Side-chain replacements in a nanobody directed at a Streptomyces RelE family toxin

The surface covered by the binder took in one side of a helix, several strands with neighbouring loops, and the C-terminal tail of the target, a RelE family toxin from a Streptomyces type II toxin-antitoxin system. All structures and outcomes were computed rather than measured, with the effect of each replacement inferred from the predicted interface.

Target sequence: MASTPRFTTTAQSALHALSPDVLQRYWTEIQSIAADPYGKGRPLRGIEDPYDRVLSFGDGWIRYSVRPLEEPEVLITDLDWYTL

Starting nanobody: QVQLQESGGGLVQAGGSLTLSCAVSGLPSSIKNMGWFRQAPGKEREFVAAISRIVGKIYYTDSVKGRFTISRDNAKNTVFLQMNSLKPEDTAVYYCAARESPRSTDITKLEAVSYWGQGTQVTVSS

Residues were numbered sequentially along each chain, without an antibody scheme. On the target, the helical part included S13, A14 and A17; the strands included V54, S56, W61, R63 and D78 to W81; and the tail ran from Y82 to L84. Every replacement was made in the binder, on the best design so far, called the current lead. The starting nanobody had no reliable placement on the target.

Step 1 combined K32→F/R103→K, in CDR1 and CDR3, where neither original residue had assignable contacts. Predicted affinity turned out lower. The variant, with one positive charge fewer, also lacked a reliable placement, so no contact explained the decline.

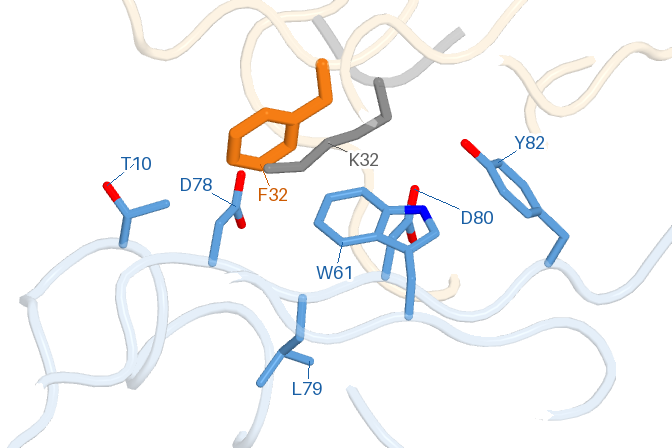
K32→F near target W61, D78 and D80, with the old side chain gray, the new one orange and target residues blue. Dashes in these pictures mark polar contacts in a single prediction; the description keeps to bonds found in a majority of the models.

Step 2 made Y59→F/T105→K, removing a hydroxyl in CDR2 and adding a charge in CDR3. Binding was expected to stay level with the current lead. Contacts were undefined before and after, and the starting sequence was retained.

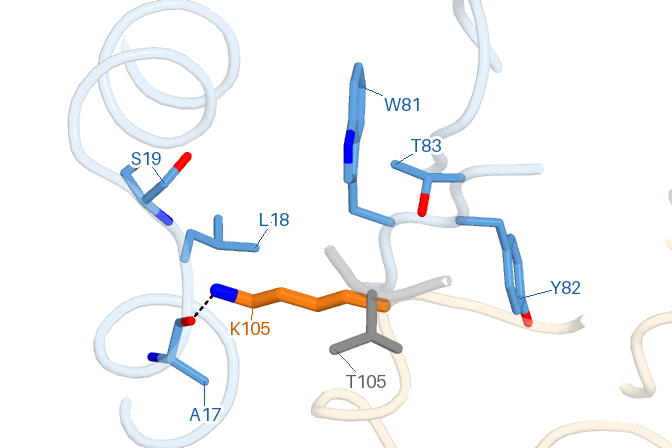
T105→K with target W81, Y82 and T83.

Step 3 introduced P102→G/T105→V at two CDR3 positions without known partners. The variant was predicted to come out about even with the current lead. A freer backbone and a nonpolar side chain did not settle the docking, and neither was kept.

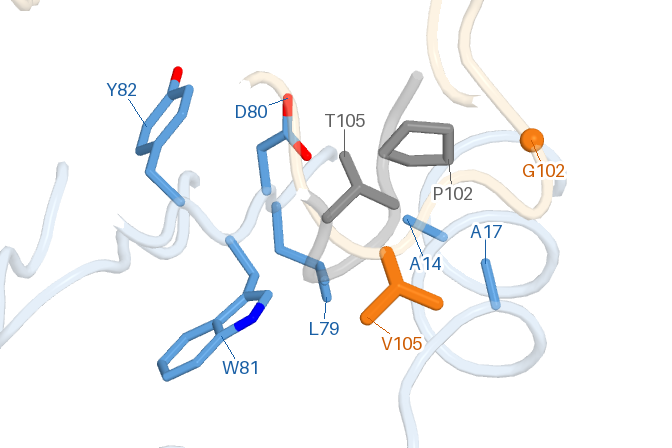
P102→G/T105→V with target A14, A17, D80 and W81.

Step 4 applied K32→E/P102→L/S104→W to the same unplaced binder. Modelled affinity was lower. The variant reversed a CDR1 charge and enlarged two CDR3 residues, but without a trustworthy complex the loss could not be traced to any of them.

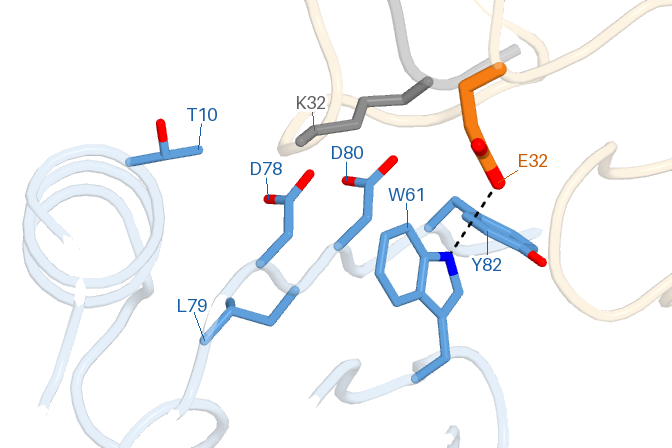
K32→E with target W61, D78 and D80.

Step 5 brought together V55→I/Y59→F/R99→N, two conservative CDR2 replacements and the removal of a CDR3 charge. Binding was expected to remain much the same. Neither the old nor the new residues could be located against the target, and the set was dropped.

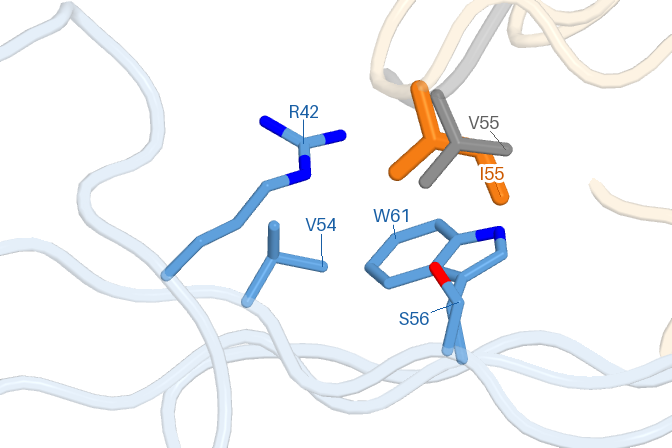
V55→I with target V54, S56 and W61.

Step 6 made R99→T/S101→T early in CDR3, again with no established contacts. The design was predicted to fall behind the current lead. Its orientation stayed uncertain, leaving no structural account of what the two threonines had cost.

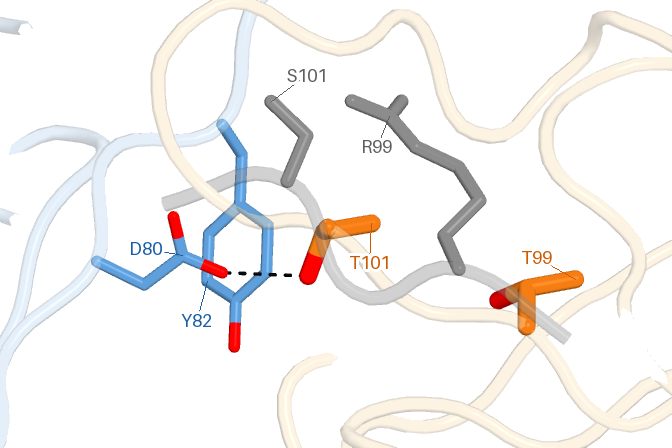
R99→T/S101→T with target D80 and Y82.

Step 7 combined I54→L/P102→G/R103→Y in CDR2 and CDR3, at residues whose partners were undetermined. Computed affinity was essentially unchanged. No credible binding mode emerged, so the starting sequence remained the current lead.

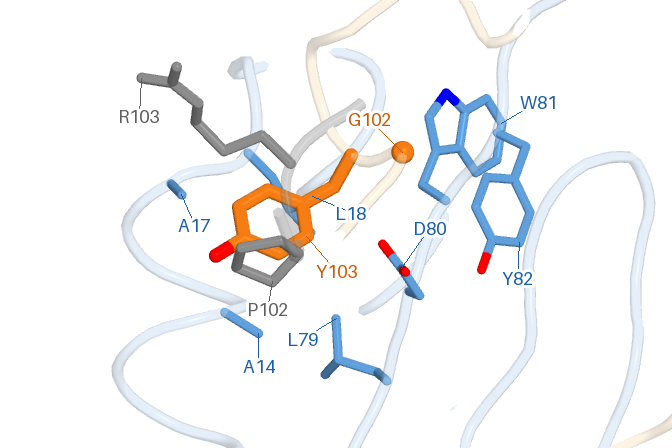
P102→G/R103→Y with target A14, A17, D80 and W81.

Step 8 introduced K32→R/D106→N, in CDR1 and CDR3, neither of which had a defined contact. Binding was expected to increase, and the variant became the current lead. The binder now had a definite placement, with R32 forming salt bridges to target D78 and D80, and N106 hydrogen bonding through its backbone to target T83. Arginine's broad guanidinium group may span neighbouring carboxylates better than lysine's amine, and removing the aspartate may have eased the approach to an acidic surface. The two effects were not separated.

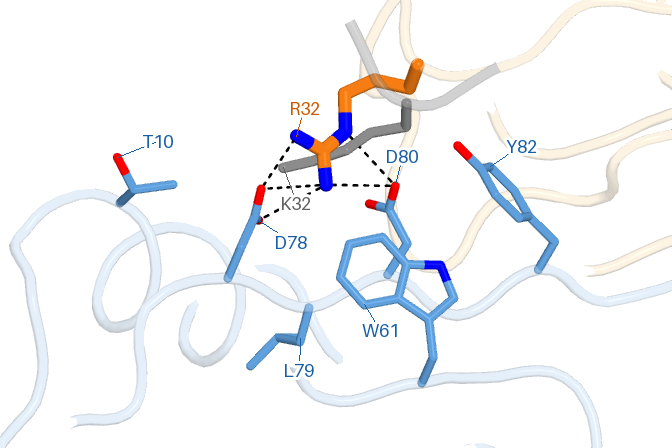
K32→R with target W61, D78 and D80.

Step 9 made S52→V/R103→Y/S104→G. In CDR2, S52 had only grazed target W61. In CDR3, R103 had packed against target A14 and D80, formed salt bridges with D78 and D80, and hydrogen bonded to the backbone of L79, while S104 had touched target L18 and paired its backbone with that of W81. The variant was predicted to come out far ahead and became the current lead.

V52 now rested on target Y82, Y103 lay against A14 and A17 of the target helix, and G104 kept the backbone bond to W81. Elsewhere, binder I54, V55 and Y59 gained contacts with target L44, S56 and D59, respectively, while binder F47 left target L84, and binder V55 and K57 lost hydrogen bonds to target R42 and G58. Better nonpolar packing and a reseated CDR2 plausibly outweighed the lost salt bridges. No replacement could be credited alone, and R103→Y had brought no evident gain in the different setting of step 7.

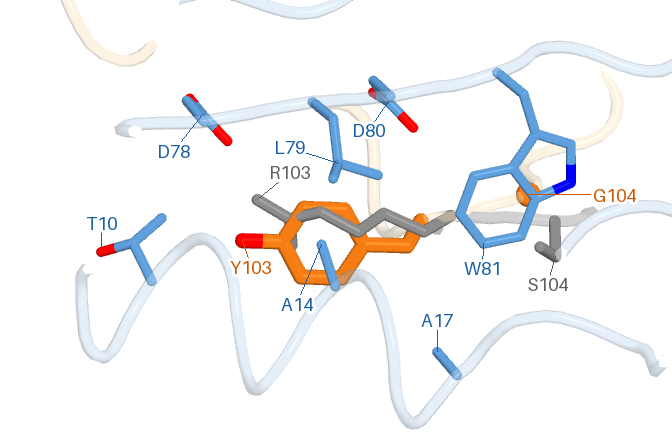
R103→Y/S104→G with target A14, A17, D78, D80 and W81.

Step 10 examined V55→I by itself, where the valine had packed against V54, S56 and W61 on the target strands. Predicted affinity turned out about the same. Isoleucine kept the contacts with S56 and W61 but not V54, suggesting that an extra carbon was tolerated without being useful. Valine was retained.

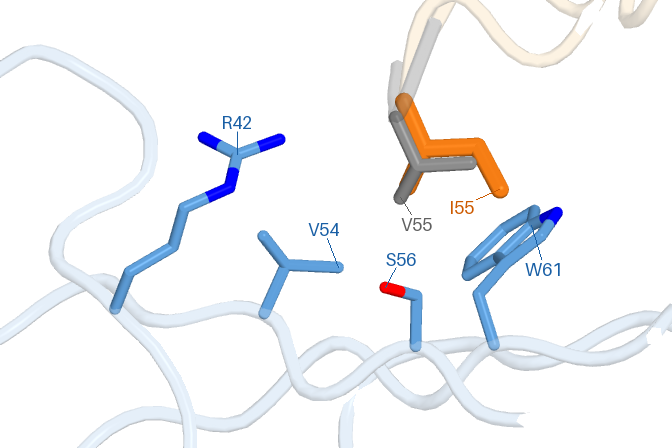
V55→I with target V54, S56 and W61.

Step 11 applied R32→M/N33→F to CDR1. R32 had lain against target W61 while pairing with D78 and D80, and N33 had brushed target Y82. Binding was expected to decrease sharply. M32 scarcely reached Y82, and F33 found no lasting partner. Binder N106 gained a hydrogen bond to the backbone of target L84, but binder I54 and V55 lost packing on the strands, and T105 lost its backbone pairing with target T83. Leaving the aspartates without their arginine probably loosened the wider interface, although the phenylalanine may also have contributed.

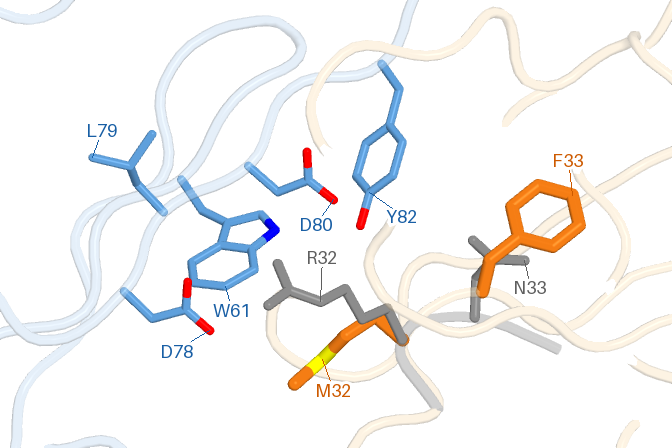
R32→M/N33→F with target W61, D78, D80 and Y82.

Step 12 made Y103→W/I107→Y in CDR3. Y103 had covered target A14 and A17, and I107 had packed against target Y82 and L84 while bonding backbone to backbone with T83. The variant was predicted to finish behind the current lead. Both larger residues preserved these contacts, and W103 also reached target S13, so the contacts did not explain the decline. The added bulk may simply have fitted less well.

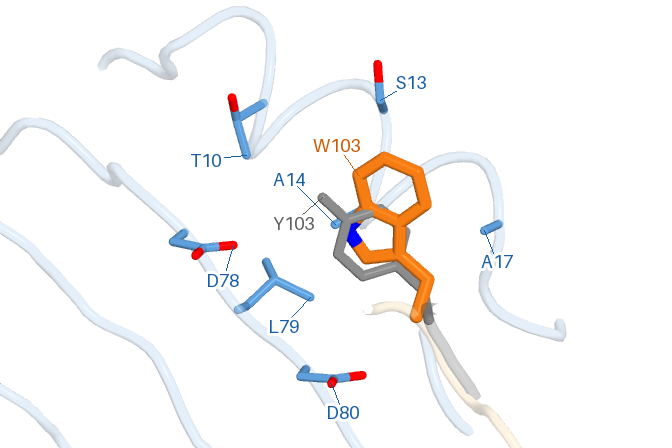
Y103→W with target S13, A14 and A17.

Step 13 combined R32→F/S101→E, replacing the arginine that engaged target W61, D78 and D80 and a CDR3 serine at the edge of D80. Modelled affinity was much lower. Neither new residue held a consistent contact, and binder I54 lost target R63, although binder K57 regained its bond to the backbone of target G58. The pair removed a positive charge and added a negative one beside the target's aspartates, and either could have been costly.

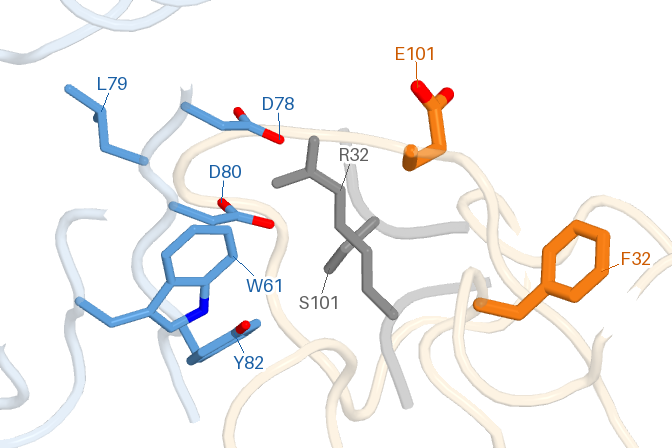
R32→F/S101→E with target W61, D78 and D80.

Step 14 introduced V55→F/K57→P in CDR2, where V55 had sat on target V54, S56 and W61, and K57 had lightly touched target G58 and D59. Binding was expected to fall steeply. The binder could no longer be placed reliably. A ring may have been too large for a site that accepted valine and isoleucine, or proline may have distorted the loop.

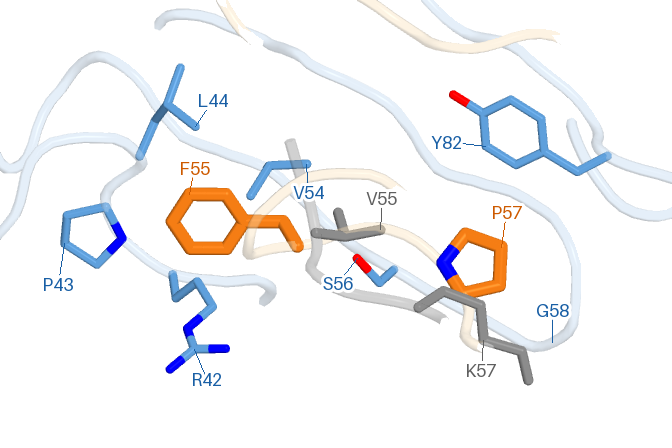
V55→F/K57→P with target L44, V54, S56 and G58.

Step 15 made the single CDR3 replacement P102→R, at a proline that had only skimmed target D80. The variant was predicted to come out ahead and became the current lead. R102 formed a salt bridge with target D78, and the backbones of binder G104 and T105 gained hydrogen bonds to target T83. The arginine probably restored some of the charge pairing given up in step 9, while removal of the proline may have let CDR3 settle against the tail.

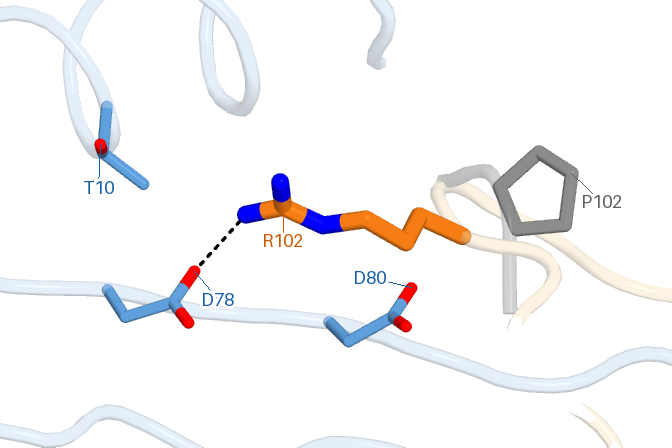
P102→R with target T10, D78 and D80.

Step 16 applied R32→G/I54→L/R102→V. Both arginines had paired with target D78, R32 also engaging D80 and W61, and I54 had packed among target L44, V54, W61 and R63. Computed affinity turned out far lower. G32 and V102 offered only backbone hydrogen bonds, to target Y82 and D80, respectively. Binder L54 and V55 both lacked contact with target V54, and binder G104 lost a bond to D80. Loss of the salt bridges was the likeliest cause, though the leucine's share was unknown.

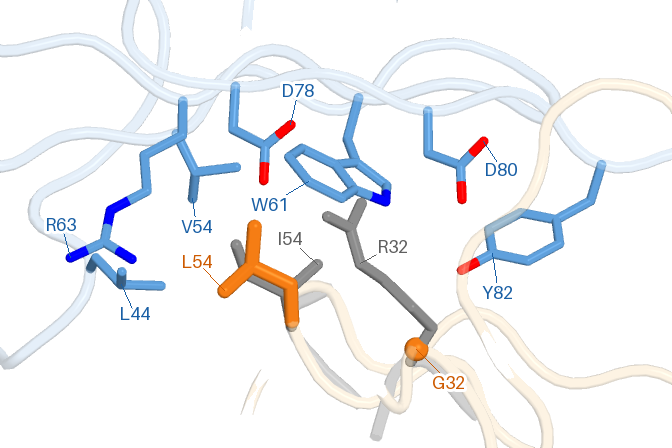
R32→G/I54→L with target L44, V54, W61, D78 and D80.

Step 17 combined N33→K/V52→T/T108→S, one in each CDR. N33 had been marginally in contact with target Y82, V52 had packed against that ring, and T108 had rested on target L84. Binding was expected to drop substantially, and no dependable placement remained. Threonine put a hydroxyl where valine had a methyl, and serine removed a methyl, so weaker packing around the tail was plausible, as was a poor fit for the lysine.

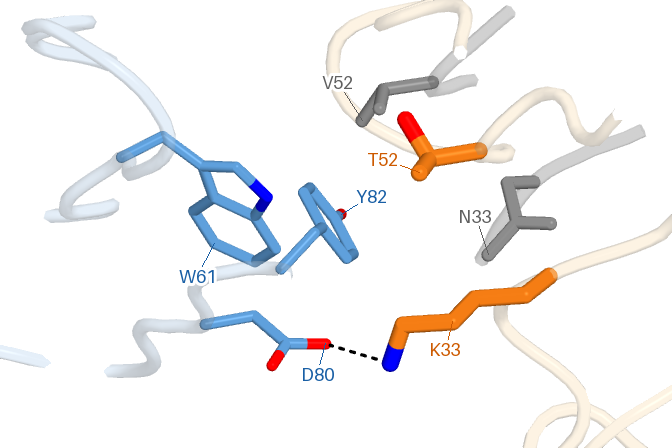
N33→K/V52→T with target W61, D80 and Y82.

Step 18 made V52→P/Y59→H in CDR2. V52 had leaned on target Y82, while binder Y59 had hydrogen bonded to target D59 and packed against it and L84. The variant was predicted to land far behind the current lead. P52 made no stable contact, and H59 kept L84 but exchanged target D59 for packing and a hydrogen bond with Y82. Binder Y103 gained contact with target D80, but binder I54 came away from target V54, W61 and R63, suggesting that one or both replacements had displaced CDR2 from the strands.

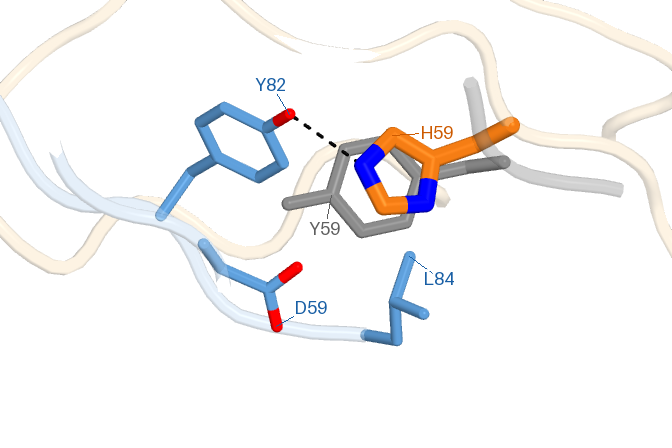
Y59→H with target D59, Y82 and L84.

The best design overall came from step 15 and carried K32→R/S52→V/P102→R/R103→Y/S104→G/D106→N. Its interface was modelled with confidence, and it was predicted to bind far better than the starting nanobody.

Final nanobody: QVQLQESGGGLVQAGGSLTLSCAVSGLPSSIRNMGWFRQAPGKEREFVAAIVRIVGKIYYTDSVKGRFTISRDNAKNTVFLQMNSLKPEDTAVYYCAARESRYGTNITKLEAVSYWGQGTQVTVSS

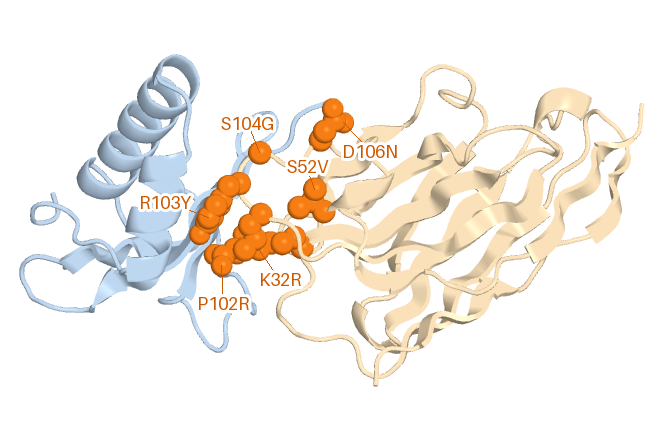
The whole final complex, with the target pale blue, the binder pale orange and side chains that differ from the start as orange spheres.

Taken together, the predictions favored arginines at binder positions 32 and 102, facing target D78 and D80. Only R102 was shown to help on its own, but every variant that gave up R32 fared much worse. On the target strands, they favored compact, branched, nonpolar residues, with isoleucine at binder 54 and valine or isoleucine at 55. Valine at binder 52 suited target Y82, tyrosine at 59 reached target D59 and L84, and tyrosine at 103 covered the helix at S13, A14 and A17. Binder residues 104 to 107, beginning with glycine, held target D80, W81 and T83 through backbone hydrogen bonds, while N106, I107 and T108 packed around L84.

The changes to avoid, all inferred from combined replacements, were uncharged residues at binder 32, added negative charge near the target aspartates, proline at 52 or 57, more polar residues against the tail, and larger aromatic side chains at 55, 103 or 107.